The target is a MarR family transcriptional regulator from Natrialbaceae, possibly a single domain of it.

Target sequence: MGTALVTMSSQKQRSEPRIEPIPDELDSAQAKLVYLCLEATGGATADDLGDLLAMKQLSILSLLNTLSSEDLIERRGEEYVVAN

Starting nanobody, numbered sequentially along the chain: QVQLVESGGGLVQAGGSLRLSCAASGFTISSNNMYWYRQAPGKEREWVAAIGSDGRETEYADSVKGRFTISRDNAKNTVYLQMNSLKPEDTAVYYCYVLTKDEYWGQGTQVTVSA

The predicted pose of the binder on its target:
Amino acid sequence: MGTALVTMSSQKQRSEPRIEPIPDELDSAQAKLVYLCLEATGGATADDLGDLLAMKQLSILSLLNTLSSEDLIERRGEEYVVAN
Amino acid sequence: QVQLVESGGGLVQAGGSLRLSCAASGFTISSNNMYWYRQAPGKEREWVAAIGSDGRETEYADSVKGRFTISRDNAKNTVYLQMNSLKPEDTAVYYCYVLTKDEYWGQGTQVTVSA
């Protein structure tokens, strides 16, 4: 195993939030933020995202529509989840 | 069947104005949030503006705030986007969008802003 491997892994420890790199096709900072929150929570409703991000519902829904249209997320009932 | 038909696009000089319309059929806009998006060549579709079902709440992308105004006329089942102080970077195909049970997109209207 060696100290070098432990140092690299230990510096990260492991991805504590378990967040993967944001997809390259996202340009909007707000869209990236919504995507990241869905990835980190494992899924959320629009209400949850609005509360978490302190954003207006209409803005949240608008960004969710963008992400869904790019097939980056899926709607499951009232929750949205990252697609893959 | 839900349909959204955009109109009002065209060629305009920078600093000019255009008013886009989105005529909806197959549902009533009065019960739905309505949205405008745009897509420039080679770029991802991006959100532009949204208006709440009651017509009182509006939200805009930062790039268009203060220049664009979304509105609705429920009697005509139509949504509008008034675009003022247009810039070349506003050049795009503009799409109307609604999410009812399913999502629906219009076919888009081209807006071209020349320097």

The structures and binding outcomes described here are all computed, and none has been measured.

The first mutant makes Y35E and Y97H in the starting nanobody, which serves as the template. The binder's Tyr35, in CDR1, rests on target Ser62, while Tyr97, in CDR3, lies against target Asn65 and hydrogen-bonds to it. The pair is predicted to weaken binding greatly, and no reliable complex emerges. Trading both large rings for smaller, more polar groups may leave the target's helix poorly covered.

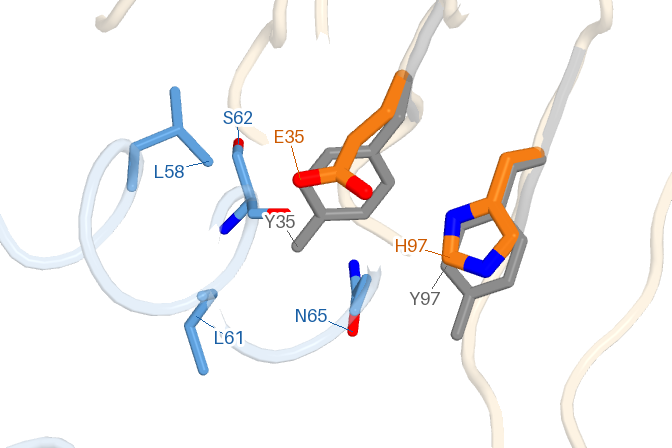
Y35E and Y97H overlaid on the template's pose near target Ser62 and Asn65, with old side chains gray, new ones orange and target residues blue. In every panel, a dashed line is a polar contact in that particular model; the description keeps to bonds found in a majority of the models.

The next mutant combines A50T, Y97W and L99I. Ala50, in CDR2, contacts target Leu58, Tyr97 holds Asn65, and Leu99, in CDR3, only grazes target Asn65 and Arg75. In the model this binder falls far short of the template and finds no settled position. Tryptophan may fit poorly beside Asn65, though its effect cannot be separated from the other edits.

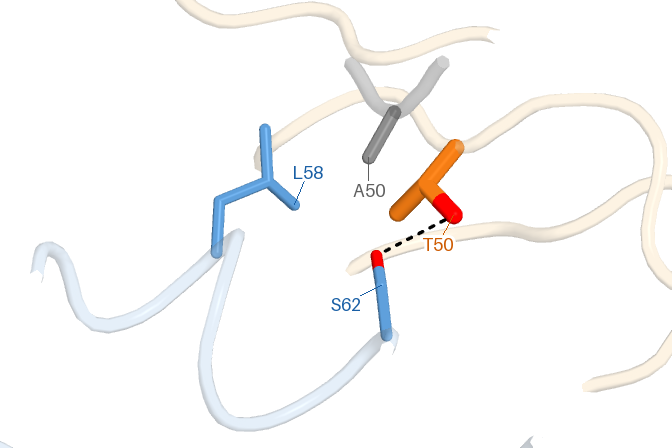
A50T beside target Leu58 and Ser62.

N33F and I51V alter CDR1 and CDR2, where Asn33 sits against target Leu58 and Ile51 brushes it. Our model estimates that they diminish binding sharply, leaving the pose uncertain. Phenylalanine would ordinarily suit a leucine neighbor, but there may be too little room for a ring here.

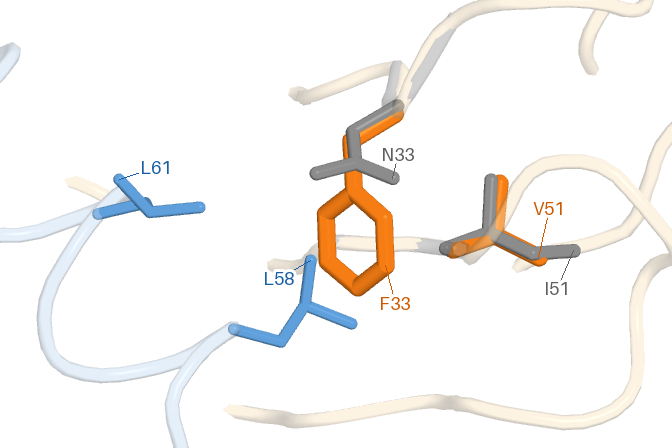
N33F and I51V overlaid on the template's pose near target Leu58 and Leu61.

E57S shortens a CDR2 glutamate that leans on target Leu58, and Y97I replaces the tyrosine bonded to Asn65. With these edits, the predicted hold on the target loosens drastically, and the binder cannot be placed with confidence. Isoleucine's side chain cannot hydrogen-bond and serine has little reach, so both contacts may suffer.

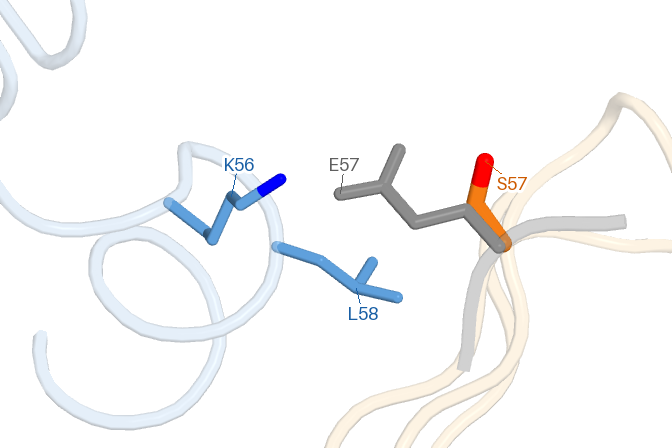
E57S overlaid on the template's pose near target Lys56 and Leu58.

I51L and G52Y change two CDR2 residues that skim target Leu58, while Y97F removes the hydroxyl from the ring at Asn65. Our model suggests that the three severely hinder recognition of the target, with no dependable pose. One suspect is Tyr52, which adds much bulk where glycine needed almost no space.

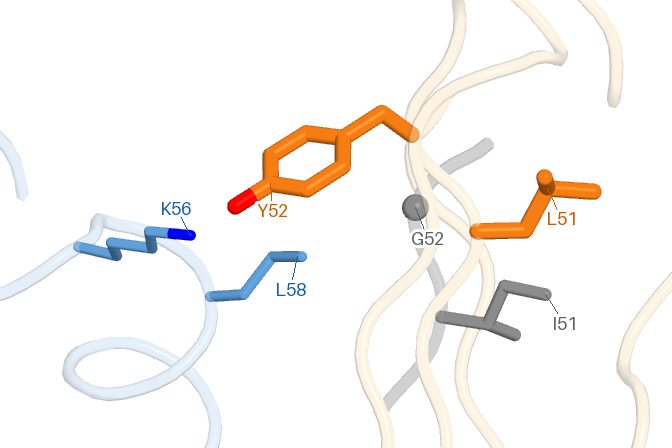
G52Y and I51L near target Lys56 and Leu58.

Another mutant pairs Y97F with L99F, changing the tyrosine on target Asn65 and the leucine that just reaches Asn65 and Arg75. These edits are predicted to improve binding, and the mutant becomes the template. Phe97 stays against Asn65 without the hydrogen bond, Phe99 settles on Arg75, and the binder's Glu103 gains a hydrogen bond to target Ser68. Aromatic rings pair well with arginine's flat, charged end, which may explain the gain. Since Phe97 is tolerated here, the previous failure probably involves the CDR2 edits.

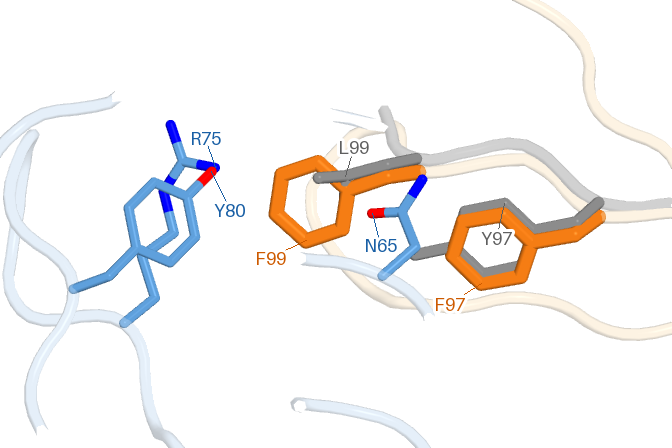
Y97F and L99F with target Asn65, Arg75 and Tyr80.

A50T, E57D and F99Q come next. Ala50 contacts target Leu58, Glu57 now only skims it, and Phe99 lies on Arg75. The binder with these edits is expected to underperform the template. Thr50 keeps the Leu58 contact and hydrogen-bonds to target Ser62, Asp57 meets Leu58, and binder Lys43 forms a salt bridge with target Asp27. However, Gln99 hardly reaches Asn65 or Arg75, Glu103 loses its bond to Ser68, and framework Trp105 leaves target Ser69. The losses around CDR3 appear to outweigh the gains.

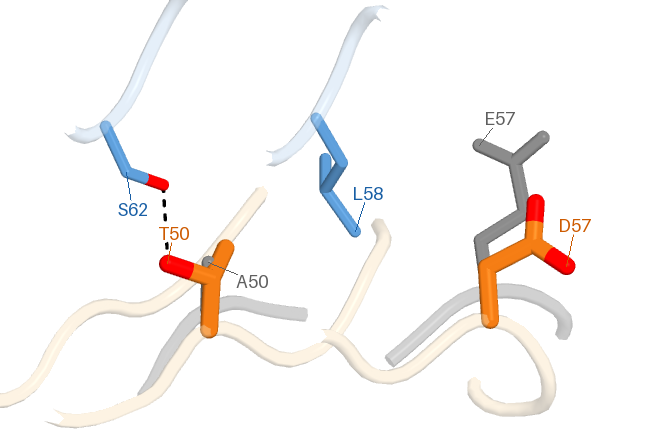
A50T and E57D beside target Leu58 and Ser62.

The following mutant carries N32Y, E57D and E103I. Asn32, in CDR1, has no lasting target contact, Glu57 grazes Leu58, and Glu103, in CDR3, hydrogen-bonds to Ser68. Our model estimates a steep fall in binding and yields no trustworthy complex. Isoleucine offers no partner for the serine hydroxyl, which is one plausible cause.

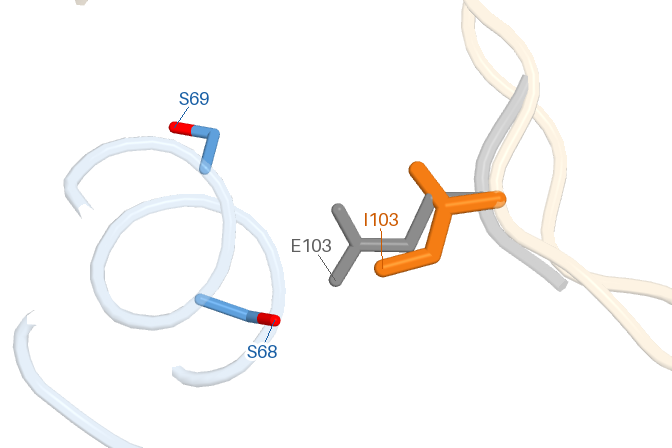
E103I overlaid on the template's pose near target Ser68 and Ser69.

A50L, E59H and F99M replace the alanine on target Leu58, the phenylalanine on Arg75, and CDR2's Glu59, which lies against target Lys56 and Leu58 and hydrogen-bonds to Ser59. The modelled grip becomes far looser, and the pose is unresolved. Leucine may crowd position 50, and histidine lacks the negative charge that suits a neighboring lysine.

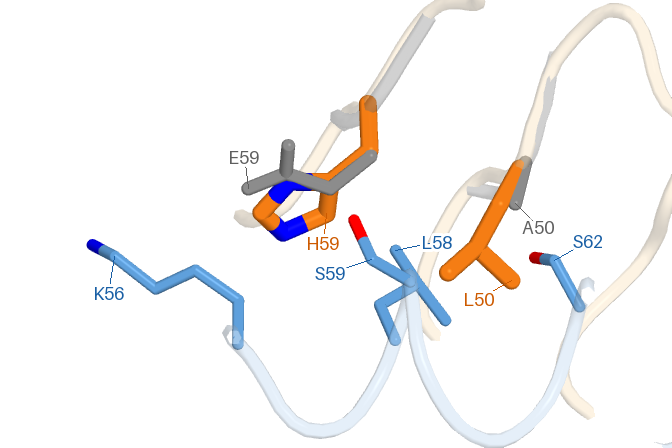
E59H and A50L overlaid on the template's pose near target Lys56, Leu58, Ser59 and Ser62.

Y35S, E59D and F99W are tried together. Tyr35 covers target Ser62, Glu59 spans Lys56, Leu58 and Ser59, and Phe99 rests on Arg75. Our model suggests that this set badly hinders recognition, leaving no credible arrangement. Serine gives up the ring at 35, and aspartate keeps the charge at 59 but shortens its reach. Either could be responsible, so this says little about tryptophan at 99.

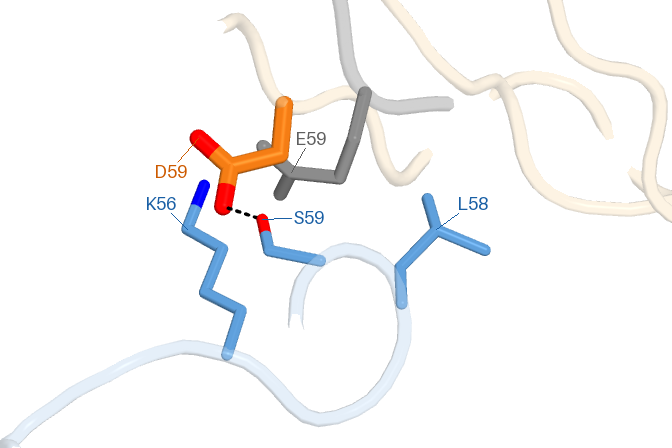
E59D near target Lys56, Leu58 and Ser59.

E57D and F99Q return without A50T, changing the light touch on target Leu58 and the ring on Arg75. The pair is predicted to weaken binding. Asp57 remains at the fringe of Leu58, and Gln99 makes only glancing contact with target Asn65, Arg75 and Tyr80. Little changes at 57, so losing the ring without gaining a firm replacement contact is the likelier cause.

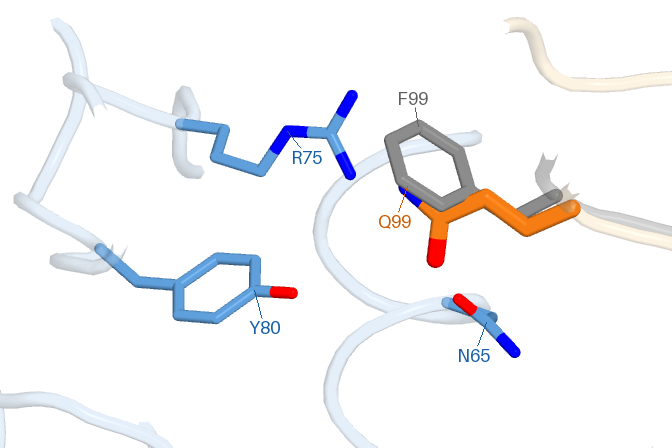
F99Q with target Asn65, Arg75 and Tyr80.

The next mutant combines A50T, F97Q and F99Q, at residues that contact target Leu58, Asn65 and Arg75, respectively. This binder is predicted to outbind the template and takes its place. The pose shifts. Thr50 stays on Leu58 and hydrogen-bonds to Ser62, Gln97 bonds to Asn65, and Gln99 lies against Asn65 while bonding to it and to Ser68. Tyr35 now reaches Asn65 too, and framework Tyr37 trades its bond to the Ser62 backbone for bonds to the side chain and backbone of target Thr66. Asn33 draws away from Leu58, and framework Trp47 from target Ser59.

Glutamine can both donate and accept hydrogen bonds, which suits this polar stretch of helix. Thr50 and Gln99 appeared together in a poorer mutant that had Phe97 and Asp57, so their value seems to depend on the surrounding residues and the pose.

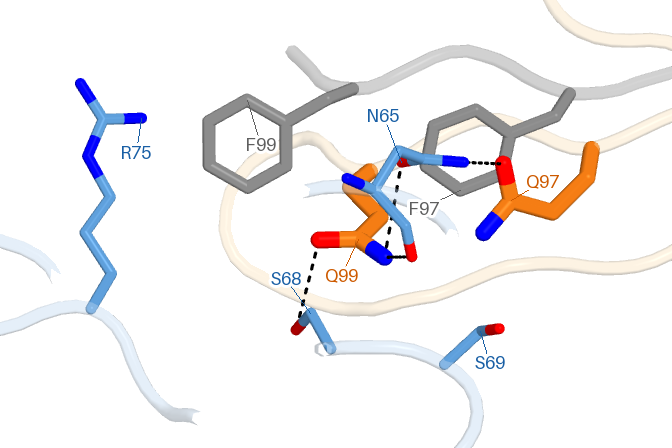
F99Q and F97Q with target Asn65, Ser68, Ser69 and Arg75.

N33Y, E57D and E59I are made on this template. Asn33 brushes target Leu58 and Leu61, and Glu57 brushes Leu58. Glu59 now forms a salt bridge with Lys56, alongside its contacts with Leu58 and Ser59. Our model estimates that binding drops heavily, with no convincing pose. Isoleucine can supply neither the salt bridge nor the hydrogen bond to Ser59, and a ring at 33 may again be too large.

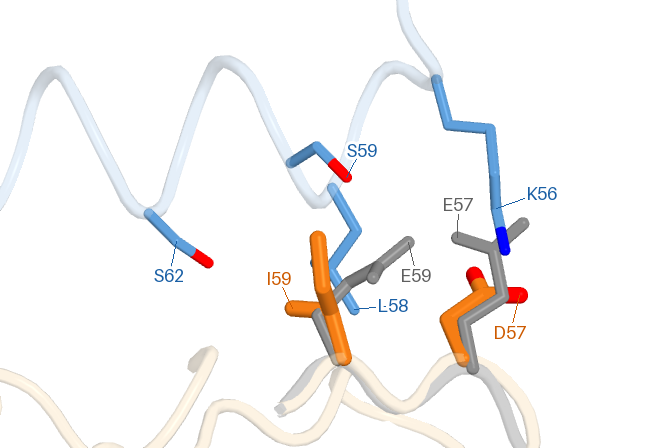
E59I and E57D overlaid on the template's pose near target Lys56, Leu58, Ser59 and Ser62.

Y35D, E59G and E103F replace the tyrosine over target Ser62 and Asn65, the glutamate paired with Lys56, and the glutamate now resting on Ser69. With them, the computed hold slackens greatly and the binder's position becomes unclear. The edits strip side-chain surface from 35 and 59 and put a nonpolar ring beside a serine, any of which could be costly.

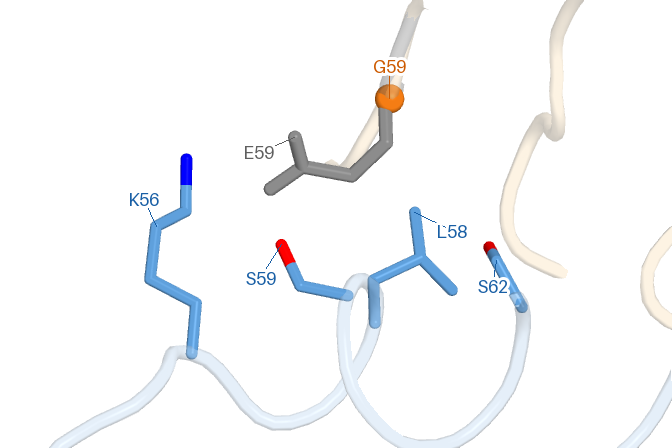
E59G overlaid on the template's pose near target Lys56, Leu58, Ser59 and Ser62.

Another mutant makes Y35S, G52A and E57L. Tyr35 covers target Ser62 and Asn65, while Gly52 and Glu57 lie at the edge of Leu58. Our model suggests that recognition suffers severely, and it gives no firm placement. Tyr35 has the most contact to lose, which points to Y35S without proving it responsible.

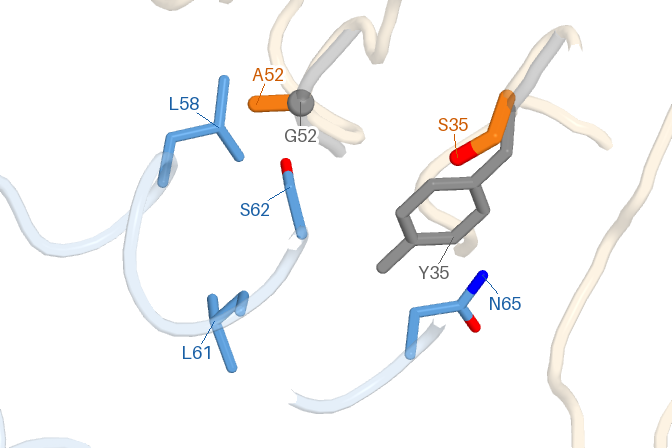
Y35S and G52A overlaid on the template's pose near target Leu58, Leu61, Ser62 and Asn65.

Q99W, T100G and E103Q all fall in CDR3. Gln99 hydrogen-bonds to target Asn65 and Ser68, Thr100 has no consistent contact, and Glu103 rests on Ser69. The edits are predicted to improve binding and are kept. Trp99 gives up glutamine's hydrogen bonds but spreads across target Leu64, Asn65, Ser68, Arg75 and Tyr80, and the backbone of Gly100 bonds to Arg75. Gln103 lies against Ser68 and Ser69, bonding to the Asn65 side chain and the backbones of Asn65 and Ser69. Trp105 also regains Ser69.

The broad indole probably fills the space between the target's helix and strands, glycine may let the loop bend toward Arg75, and the amide at 103 adds a hydrogen-bond donor that glutamate lacks. Their separate contributions are unknown. Tryptophan at 99 accompanied a steep loss earlier, but on a different template and with Tyr35 and Glu59 replaced.

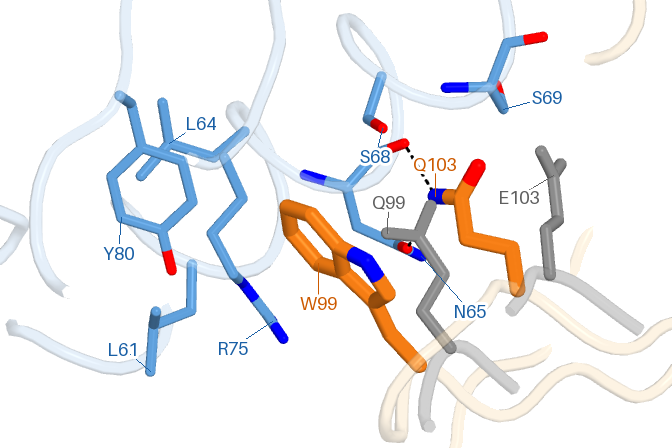
Q99W and E103Q with target Leu64, Asn65, Ser68, Ser69, Arg75 and Tyr80.

This mutant is the best design overall, with a confidently modelled interface and far better predicted binding than the start. Its net edits are A50T, Y97Q, L99W, T100G and E103Q.

Final sequence: QVQLVESGGGLVQAGGSLRLSCAASGFTISSNNMYWYRQAPGKEREWVATIGSDGRETEYADSVKGRFTISRDNAKNTVYLQMNSLKPEDTAVYYCQVWGKDQYWGQGTQVTVSA

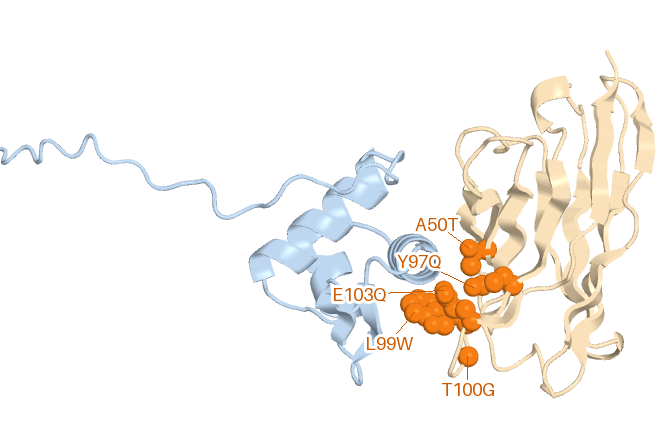
The final complex, with the target pale blue, the binder pale orange and side chains that differ from the start as orange spheres.

The predictions favor a binder that lines the target's helix from Leu58 to Ser69 with hydrogen-bonding groups and sets a large aromatic ring against the neighboring strands. Target Asn65 is the hub, met by the binder's Gln97, Gln103, Tyr35 and Tyr37, with Tyr37 also bonding to Thr66. Position 99 does best with tryptophan reaching target Leu64, Arg75 and Tyr80, followed by a glycine whose backbone can meet Arg75. Near the start of the helix, a compact threonine at 50 serves target Leu58 and Ser62, and a full-length glutamate at 59 serves Lys56 and Ser59. Framework Trp47 and Trp105 cover target Ser62 and Ser69.

The predictions disfavor replacing Tyr35 or Glu59, adding rings at 33 or 52, placing a nonpolar residue at 103, and using glutamine at 99 when it has no hydrogen-bond partner. All these cautions come from combined edits, so none is established for a single position. The binder's Glu44 also remains close to target Glu70, a potentially repulsive pairing that no mutant tests.